# Substitutions in a nanobody against an Alteromonadales aspartyl protease

The site on this Alteromonadales aspartyl protease posed a mixed chemical problem. Aliphatic side chains lay among acids and histidines, so a nanobody had to cover greasy surface without burying polar groups that lacked partners. All structures and outcomes here came from computational prediction, and none was measured in a lab.

Target sequence: MNPVFKKAIIKFEMSETGHQIVNAKINGKPLRLILDTAAGSSVLDKSCLNDLNIIETLSDENAAGLGTPEHVMGNIEVSEIELAGIVYKNPSFVSLNLDHVQVAGGEEGVHGLLGSPFFSQHKCVIDFENHTLELLKS

Starting nanobody: QVQLQESGGGLVQAGGSLRLSCAASGTSIRNKILGWYRQAPGKEREFVATINSAGRTRYADSVKGRFTISRDNAKNTVYLQMNSLKPEDTAVYYCAVFVGLLPPDAYWGQGTQVTVSS

Modelled complex:
């Protein structure tokens, strides 16, 4: 039997468009992320990078269907993300223009997507009955 | 086959108005995020407006207060009402239907030219 792993339980909001939204912090700055199991990477909207103090280097490649010739993927480094007061180190993020996504977050908007690699890495459970995201504590 | 057909573009004098339409076939726009983008020669395609399935809208700062996006789910059509047009609004305008949240998960129209003369 494996040792009991400590788990964090984070409430998510159901948006008017039916999306699941969590609150997070990067570099001490609050942001809102959609849980997107269909996303092959976690993504920050390029419009948010300055407010988050994140430096982008442009890529001439599209990462696995994440970008298009009109919407170029950026390489970024995120040293940590905070969810419900728990810090997760070195989460993998890229940047993309997500102007169309912000409207899914209602009045407050959204600033990016938390993608499938993050859910796999932290053994996440998305609970649609209780509106929670469960994940291992870092 | 999904097809998006923009119409309503043309030549207009500064201060004038145009109404763009984008009729979708092969997919329902109900429950999807819709958008208008534009591209001037030699420039990157830029965001103009979006509308979600609940009718909430967002606009680029350069068009806020002058442009209005709307949707008619029964006609499977998205509109862009453009008022107080300026020469800098000159571009090819594209509609988009987003079936997912990442850019490759979108259908795009072929575009309609809007030219604003001074």
């Amino acid at each position: 039997m494996n040792p009991v792993f400590k788990k964090a339980i984070i409430k998510f909001e159901m948006s008017e468009t039916g999306h699941q939204i969590v609150n997070a912090k990067i570099n001490g700055k609050p942001l809102r992320l959609i849980l997107d199991t269909a996303a092959g990477s976690s993504v920050l909207d390029k419009s948010c990078l300055n407010d988050l103090n994140i430096i982008e280097t442009l890529s001439d490649e599209n990462a696995a269907g994440l970008g298009t010739p009109e919407h170029v993927m950026g390489n970024i480094e995120v040293s940590e993300i905070e969810l419900a007061g728990i810090v997760y180190k070195n989460p993998s993020f890229v940047s993309l223009n997500l102007d169309h996504v912000q409207v899914a977050g209602g009045e407050e908007g959204v600033h990016g997507l938390l993608g499938s690699p993050f859910f796999s890495q932290h053994k996440c459970v998305i609970d649609f009955e209780n509106h929670t995201l469960e994940l291992l504590k870092s | 086959q999904v097809q998006l057909q923009e119409s309503g573009g043309g030549l207009v004098q500064a201060g004038g108005s145009l109404r763009l339409s984008c009729a979708a076939s092969g997919t329902s726009i109900r429950n999807k995020i819709l958008g208008w983008y534009r591209q001037a020669p030699g420039k990157e395609r830029e965001f103009v407006a979006t509308i979600n399935s609940a009718g909430r809208t967002r606009y680029a700062d350069s068009v806020k207060g002058r442009f209005t996006i709307s949707r008619d789910n029964a006609k499977n059509t998205v509109y862009l009402q453009m008022n107080s047009l300026k020469p800098e609004d000159t571009a090819v305008y594209y509609c988009a239907v987003f079936v997912g949240l990442l850019p490759p998960d979108a259908y795009w129209g072929q575009g309609t030219q809007v030219t604003v003369s001074s």

Numbering runs sequentially along each chain, with no antibody scheme applied. Each candidate was built on, and compared with, the best design so far, called the working design.

## R56K+G100R+P103D

The binder's CDR2 Arg56 formed a salt bridge with target Glu16 and lay against target Val103, Gly106 and Glu107. In CDR3, Gly100 grazed target His100 and Pro103 met target His71. With all three substituted, the predicted outcome was a steep decline in binding.

No reliable complex emerged, leaving no contacts to interpret. Replacing glycine and proline with charged residues may have changed the shape of CDR3.

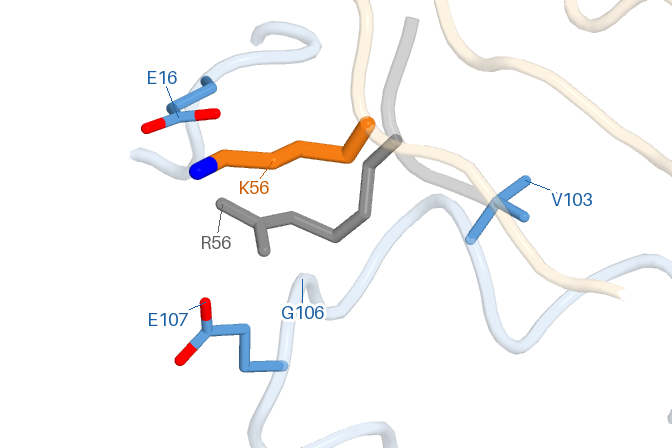
R56K near target Glu16, Val103, Gly106 and Glu107, with the old side chain gray, the new one orange and target residues blue. Throughout, dashed lines are the polar contacts of just the one model drawn; some don't hold up in repeat predictions, and the text doesn't count them.

## R56K+L102D

This candidate paired the same substitution at Arg56, the partner of target Glu16, with one at CDR3 Leu102, which touched target Ala39 and Leu113. Predicted binding went down sharply.

The nanobody could not be placed with confidence. A carboxylate would suit that nonpolar patch poorly, although lysine's shorter reach may also have mattered.

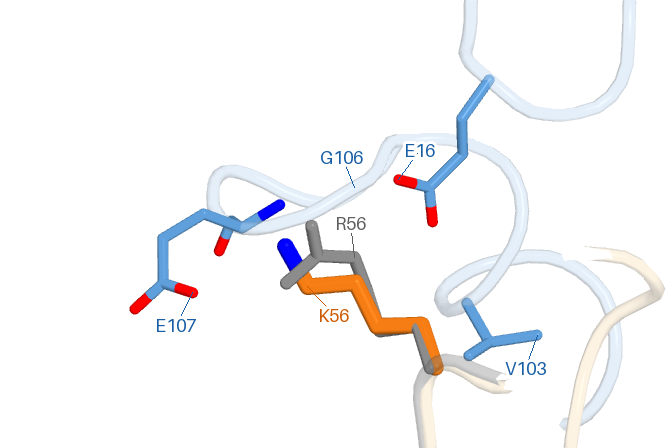
R56K overlaid on the earlier design's pose, beside target Glu16, Val103, Gly106 and Glu107.

## A54V+R58K+P104L

In CDR2, Ala54 touched target Glu16, while Arg58 salt-bridged target Asp99 and hydrogen-bonded to its backbone and to target Gln102. CDR3 Pro104 rested on target Leu66, Gly67 and Thr68. Set against the working design, this variant was predicted to be a stronger binder.

Val54 stayed on Glu16, Lys58 kept only its packing against Gln102, and Leu104 met target His71, which framework Trp108 left. The binder's Arg45, Thr50 and Pro103 gained target Pro69, Val103 and Leu96, respectively. Better nonpolar fit may have outweighed the lost polar bonds, though no single substitution could be credited. All three were carried forward.

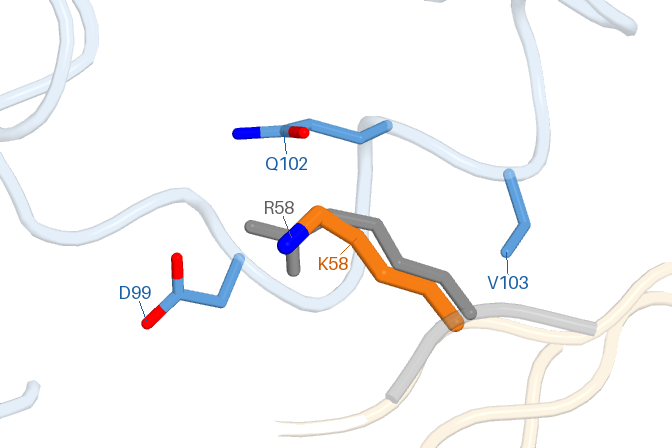
R58K beside target Asp99, Gln102 and Val103.

## I33L+G100I+P103I

CDR1 Ile33 sat against target His100 and Val103, and the binder's Gly100 skimmed His100. The binder's Pro103 now nestled among target His71, Leu96, Leu98 and His100. Under these substitutions, modelled affinity fell a long way.

The prediction gave no trustworthy pose. All the new side chains were hydrophobic, which suggested that greasiness could not replace the right shape.

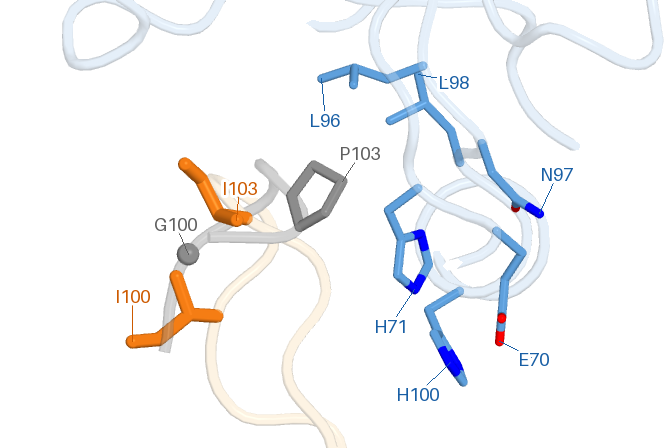
P103I and G100I near target His71, Leu96, Leu98 and His100.

## R56V+L101N

The binder's Arg56 paired with target Glu16. CDR3 Leu101 filled a pocket of target His19, Ile34, Val101 and Leu113, and its backbone hydrogen-bonded to target His100. Adding these substitutions was expected to make binding much weaker.

Val56 kept target Val103 and Gly106 but lost the salt bridge, and the binder's Asn52 also let go of Glu16. Asn101 retained the backbone bond and gained a hydrogen bond to target Asp36, but left His19 and Ile34. The new bond apparently could not repay the lost packing and charge pairing.

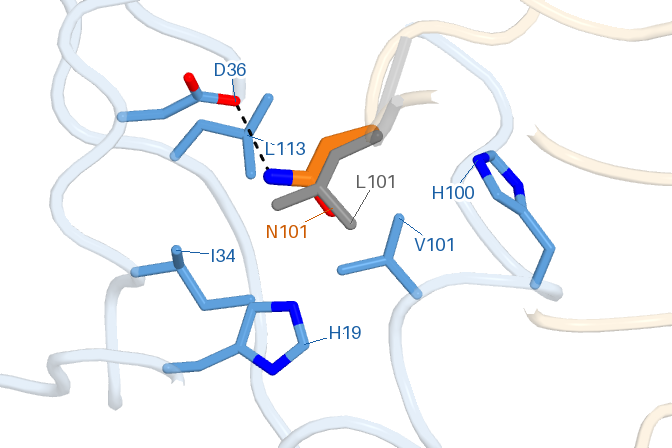
L101N among target His19, Ile34, Asp36, His100, Val101 and Leu113.

## N52F+F98Y

CDR2 Asn52 hydrogen-bonded to target Glu16 and the backbone of target Val103, and touched target Thr17. CDR3 Phe98 leaned on target His100. The computed result of substituting both was a large decline in binding.

Tyr98 stayed on His100. Phe52 lost the hydrogen bonds and spread across target Thr17, His19, Val101, Val103 and Ala104. Meanwhile the binder's Ile33 lost His100 and Val103, and its Thr50 lost Val103. The ring may have wedged these neighbors off the target helix spanning Asp99 to Ala104.

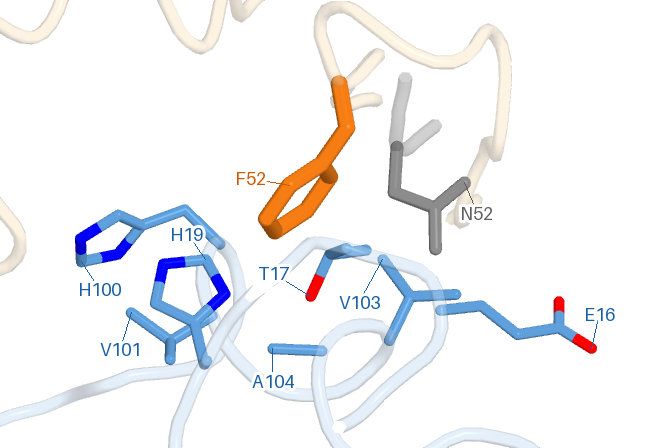
N52F with target Glu16, Thr17, His19, Val101, Val103 and Ala104.

## S53D+L102K+L104Y

The binder's Ser53 brushed target Thr17, Leu102 touched target Ala39, and Leu104 met target His71. With this set, predicted binding dropped far.

No dependable binding mode was found. Asp53 might have been repelled by nearby target Glu16, and Lys102 put a charge where a nonpolar contact had been, but the causes could not be separated.

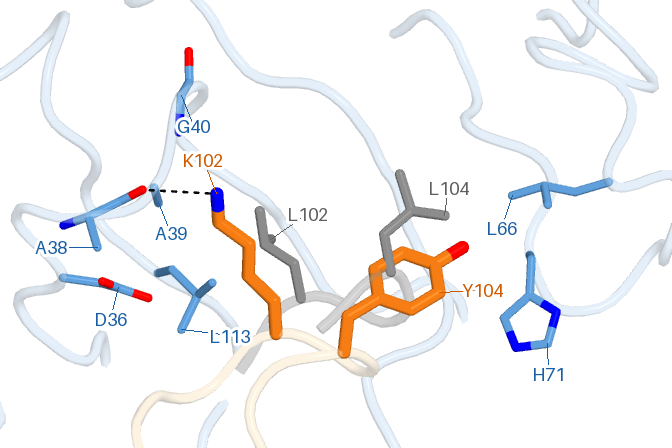
L102K and L104Y near target Asp36, Ala39, Leu66, His71 and Leu113.

## I33L+G100A

The binder's Ile33 covered target His100 and Val103, with its Gly100 at the edge of His100. Compared with the working design, this candidate was modelled as a far weaker binder.

Its placement was uncertain despite the conservative chemistry. Perhaps the fit needed isoleucine's branching, or CDR3 needed a backbone conformation that glycine adopts more easily than alanine.

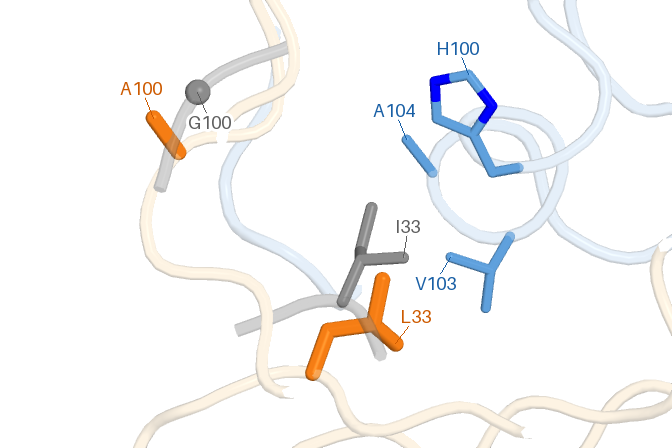
I33L and G100A beside target His100, Val103 and Ala104.

## L101Q+L102Y

The binder's Leu101 occupied the pocket around target Ile34, Val101 and Leu113, and Leu102 lay on target Ala39. Under this pair, computed affinity went down steeply.

The model settled on no convincing complex. Glutamine would bring an amide into a largely hydrophobic pocket, and tyrosine might crowd the adjoining surface.

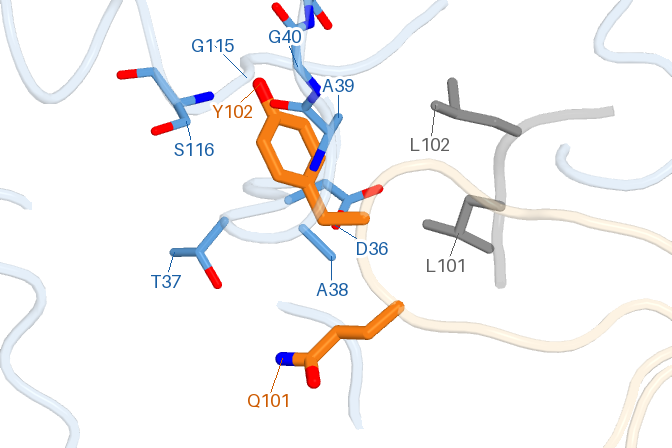
L101Q and L102Y overlaid on the earlier design's pose, near target Asp36, Ala39, Gly40 and Gly115.

## K58R+L101A

The binder's Lys58 lay along target Gln102, while Leu101 reached into its pocket as far as target His19 and Ile34. These substitutions were expected to weaken binding greatly.

Arg58 recovered its original bonds to target Asp99 and Gln102. Ala101 kept the backbone bond to target His100, but of the pocket residues it touched only Leu113. The binder's Pro103 also lost target Leu96 and Leu98. An underfilled pocket was the likely cost, and the restored polar bonds did not offset it.

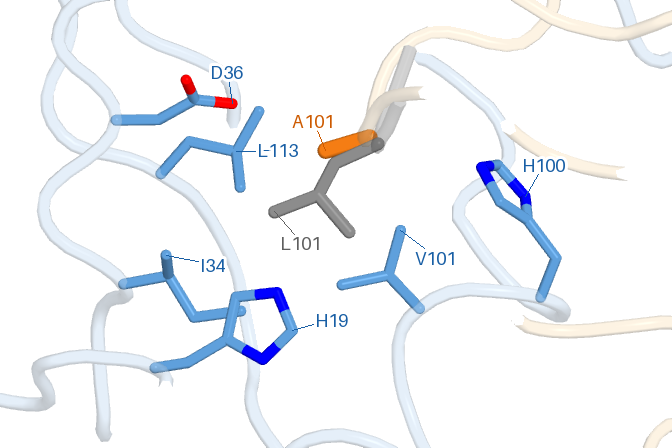
L101A among target His19, Ile34, His100, Val101 and Leu113.

## F98L+L101I

The binder's Phe98 rested against target His100, and Leu101 against target His19, Ile34, Val101 and Leu113. The predicted outcome of this change was a major decline in binding.

The pose was too uncertain to read. Isoleucine matches leucine in size but branches nearer the backbone, so it may have fitted poorly. Losing the aromatic ring beside His100 was another possible cause.

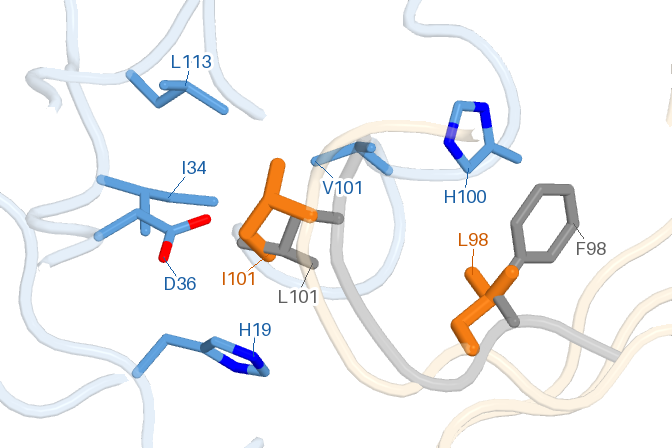
L101I and F98L near target Ile34, His100, Val101 and Leu113.

## N52V+V54R

The binder's Asn52 hydrogen-bonded to target Glu16 and the Val103 backbone, and Val54 touched Glu16. Here predicted binding went down, though less drastically.

Val52 contacted target Thr17 and Val103 without hydrogen bonds, and Arg54 only grazed Glu16, forming no salt bridge. The binder's Ile33 lost Val103, and its Pro103 lost target Leu96 and Leu98. Branched valine may have disturbed the neighboring packing, with the added charge offering little in return.

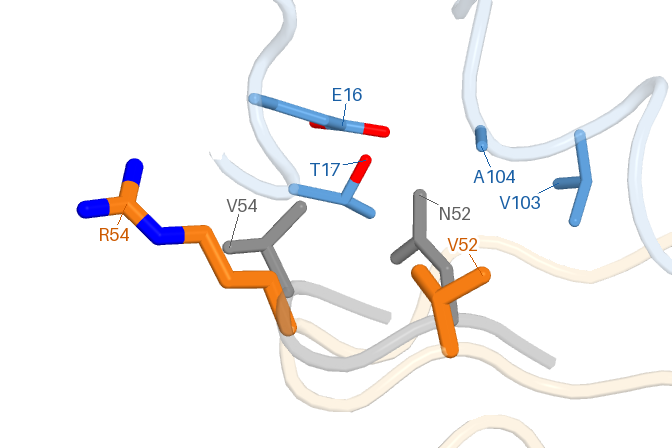
N52V and V54R near target Glu16, Thr17, Val103 and Ala104.

## R56G+K58R+P103L

The binder's Arg56 bridged to target Glu16, Lys58 touched target Gln102, and Pro103 sat among target His71, Leu96, Leu98 and His100. Against the working design, this variant was computed to be a much weaker binder.

Gly56 lost Glu16 and scarcely reached target Val103, while Leu103 kept only His100. Arg58 again bonded to target Asp99 and Gln102, but apparently could not compensate for those losses.

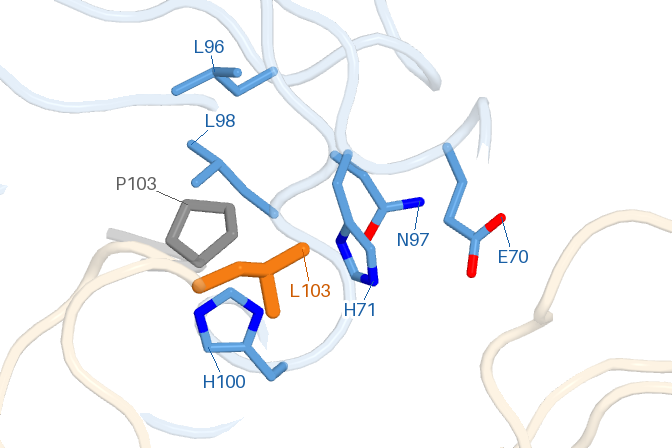
P103L near target His71, Leu96, Leu98 and His100.

## N52S+L104K

The binder's Asn52 touched target Thr17 and hydrogen-bonded to target Glu16 and the Val103 backbone, while Leu104 met target His71. Under these substitutions, predicted affinity went up.

Ser52 simply lay against Val103, and Lys104 against target Leu66. The binder's Arg56 packed less closely on Glu16, and its Pro103 lost target Leu98. These contacts did not explain the gain. A small residue at 52 may have eased the fit against the helix, and lysine may have suited the acidic surroundings. Both were kept in the new working design.

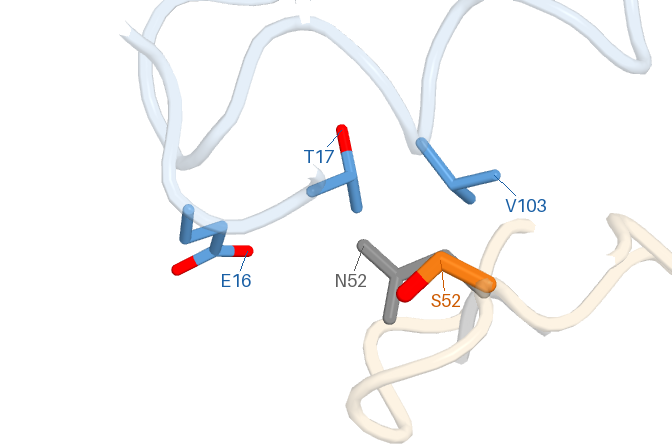
N52S beside target Glu16, Thr17 and Val103.

## F98L+L101P

The binder's Phe98 contacted target His100. Leu101 bonded to that histidine through its backbone and touched target Ile34, Val101 and Leu113. Adding this pair was expected to make binding far weaker.

No credible arrangement was predicted. Proline lacks a backbone NH and has little reach, so it could have compromised both roles of Leu101, although F98L may have contributed.

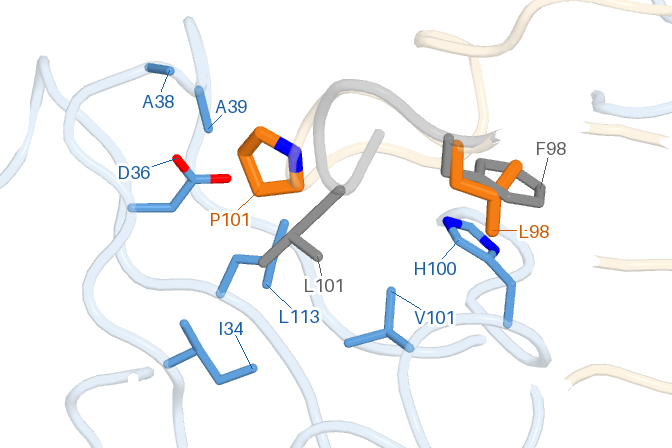
L101P and F98L overlaid on the earlier design's pose, near target Ile34, His100, Val101 and Leu113.

## I33L+S52P+L101F

The binder's Ile33 met target His100 and Val103, Ser52 also met Val103, and Leu101 sat against target Ile34, Val101 and Leu113. The modelled outcome was a severe decline in binding.

The binding mode was unresolved. Phenylalanine may have overfilled the pocket, proline may have distorted CDR2, and I33L remained a suspect.

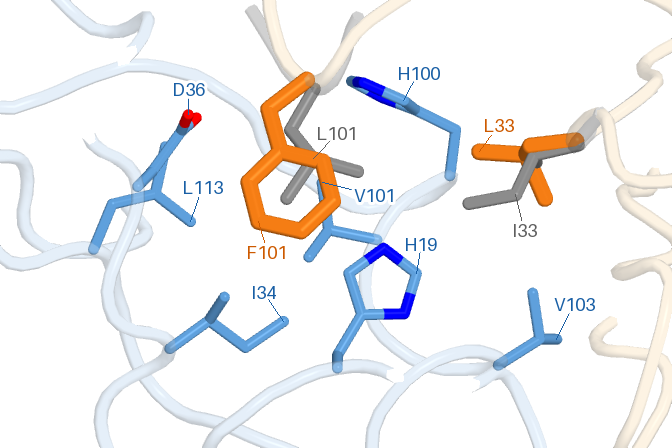
L101F and I33L overlaid on the earlier design's pose, near target Ile34, His100, Val101, Val103 and Leu113.

## The final design

The best design carried N52S+A54V+R58K+L104K, with position 104 having passed from proline through leucine to lysine. It was predicted to bind far better than the start, with a confidently modelled interface. That model included salt bridges from the binder's Arg45, Arg56 and Lys58 to target Glu70, Glu16 and Asp99, respectively.

Final nanobody: QVQLQESGGGLVQAGGSLRLSCAASGTSIRNKILGWYRQAPGKEREFVATISSVGRTKYADSVKGRFTISRDNAKNTVYLQMNSLKPEDTAVYYCAVFVGLLPKDAYWGQGTQVTVSS

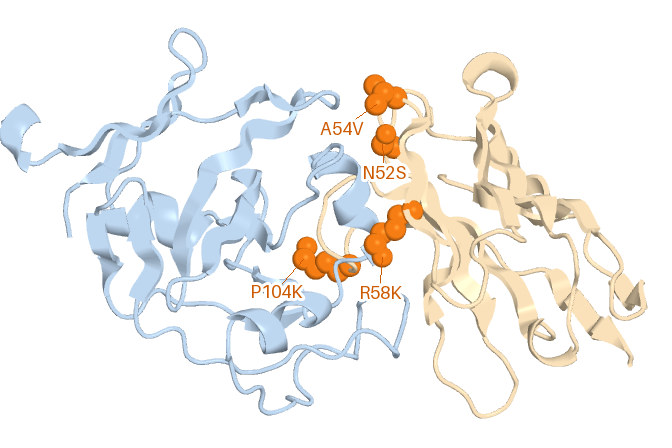
The final complex, with the target pale blue, the binder pale orange and side chains that differ from the start as orange spheres.

## What this target wants from a binder

Every candidate combined substitutions, so preferences at single positions remained inferences. The predictions favored a hydrophobic core: binder Leu101 in the pocket of target Ile34, Val101 and Leu113, binder Leu102 on target Ala39, and binder Ile33, Phe98 and Pro103 around target His100. Gly100 was best left alone in the binder despite its marginal contact.

Around that core, they favored basic residues facing the target's acids, especially binder Arg56 opposite Glu16. The best design had a small serine at binder position 52, valine at 54, and lysine at 58 and 104.

The predictions argued against bulk at binder position 52, shortening Arg56, charge at 102, and replacing Gly100, Leu101 or Pro103. Extra hydrogen bonds never made up for lost packing in the core.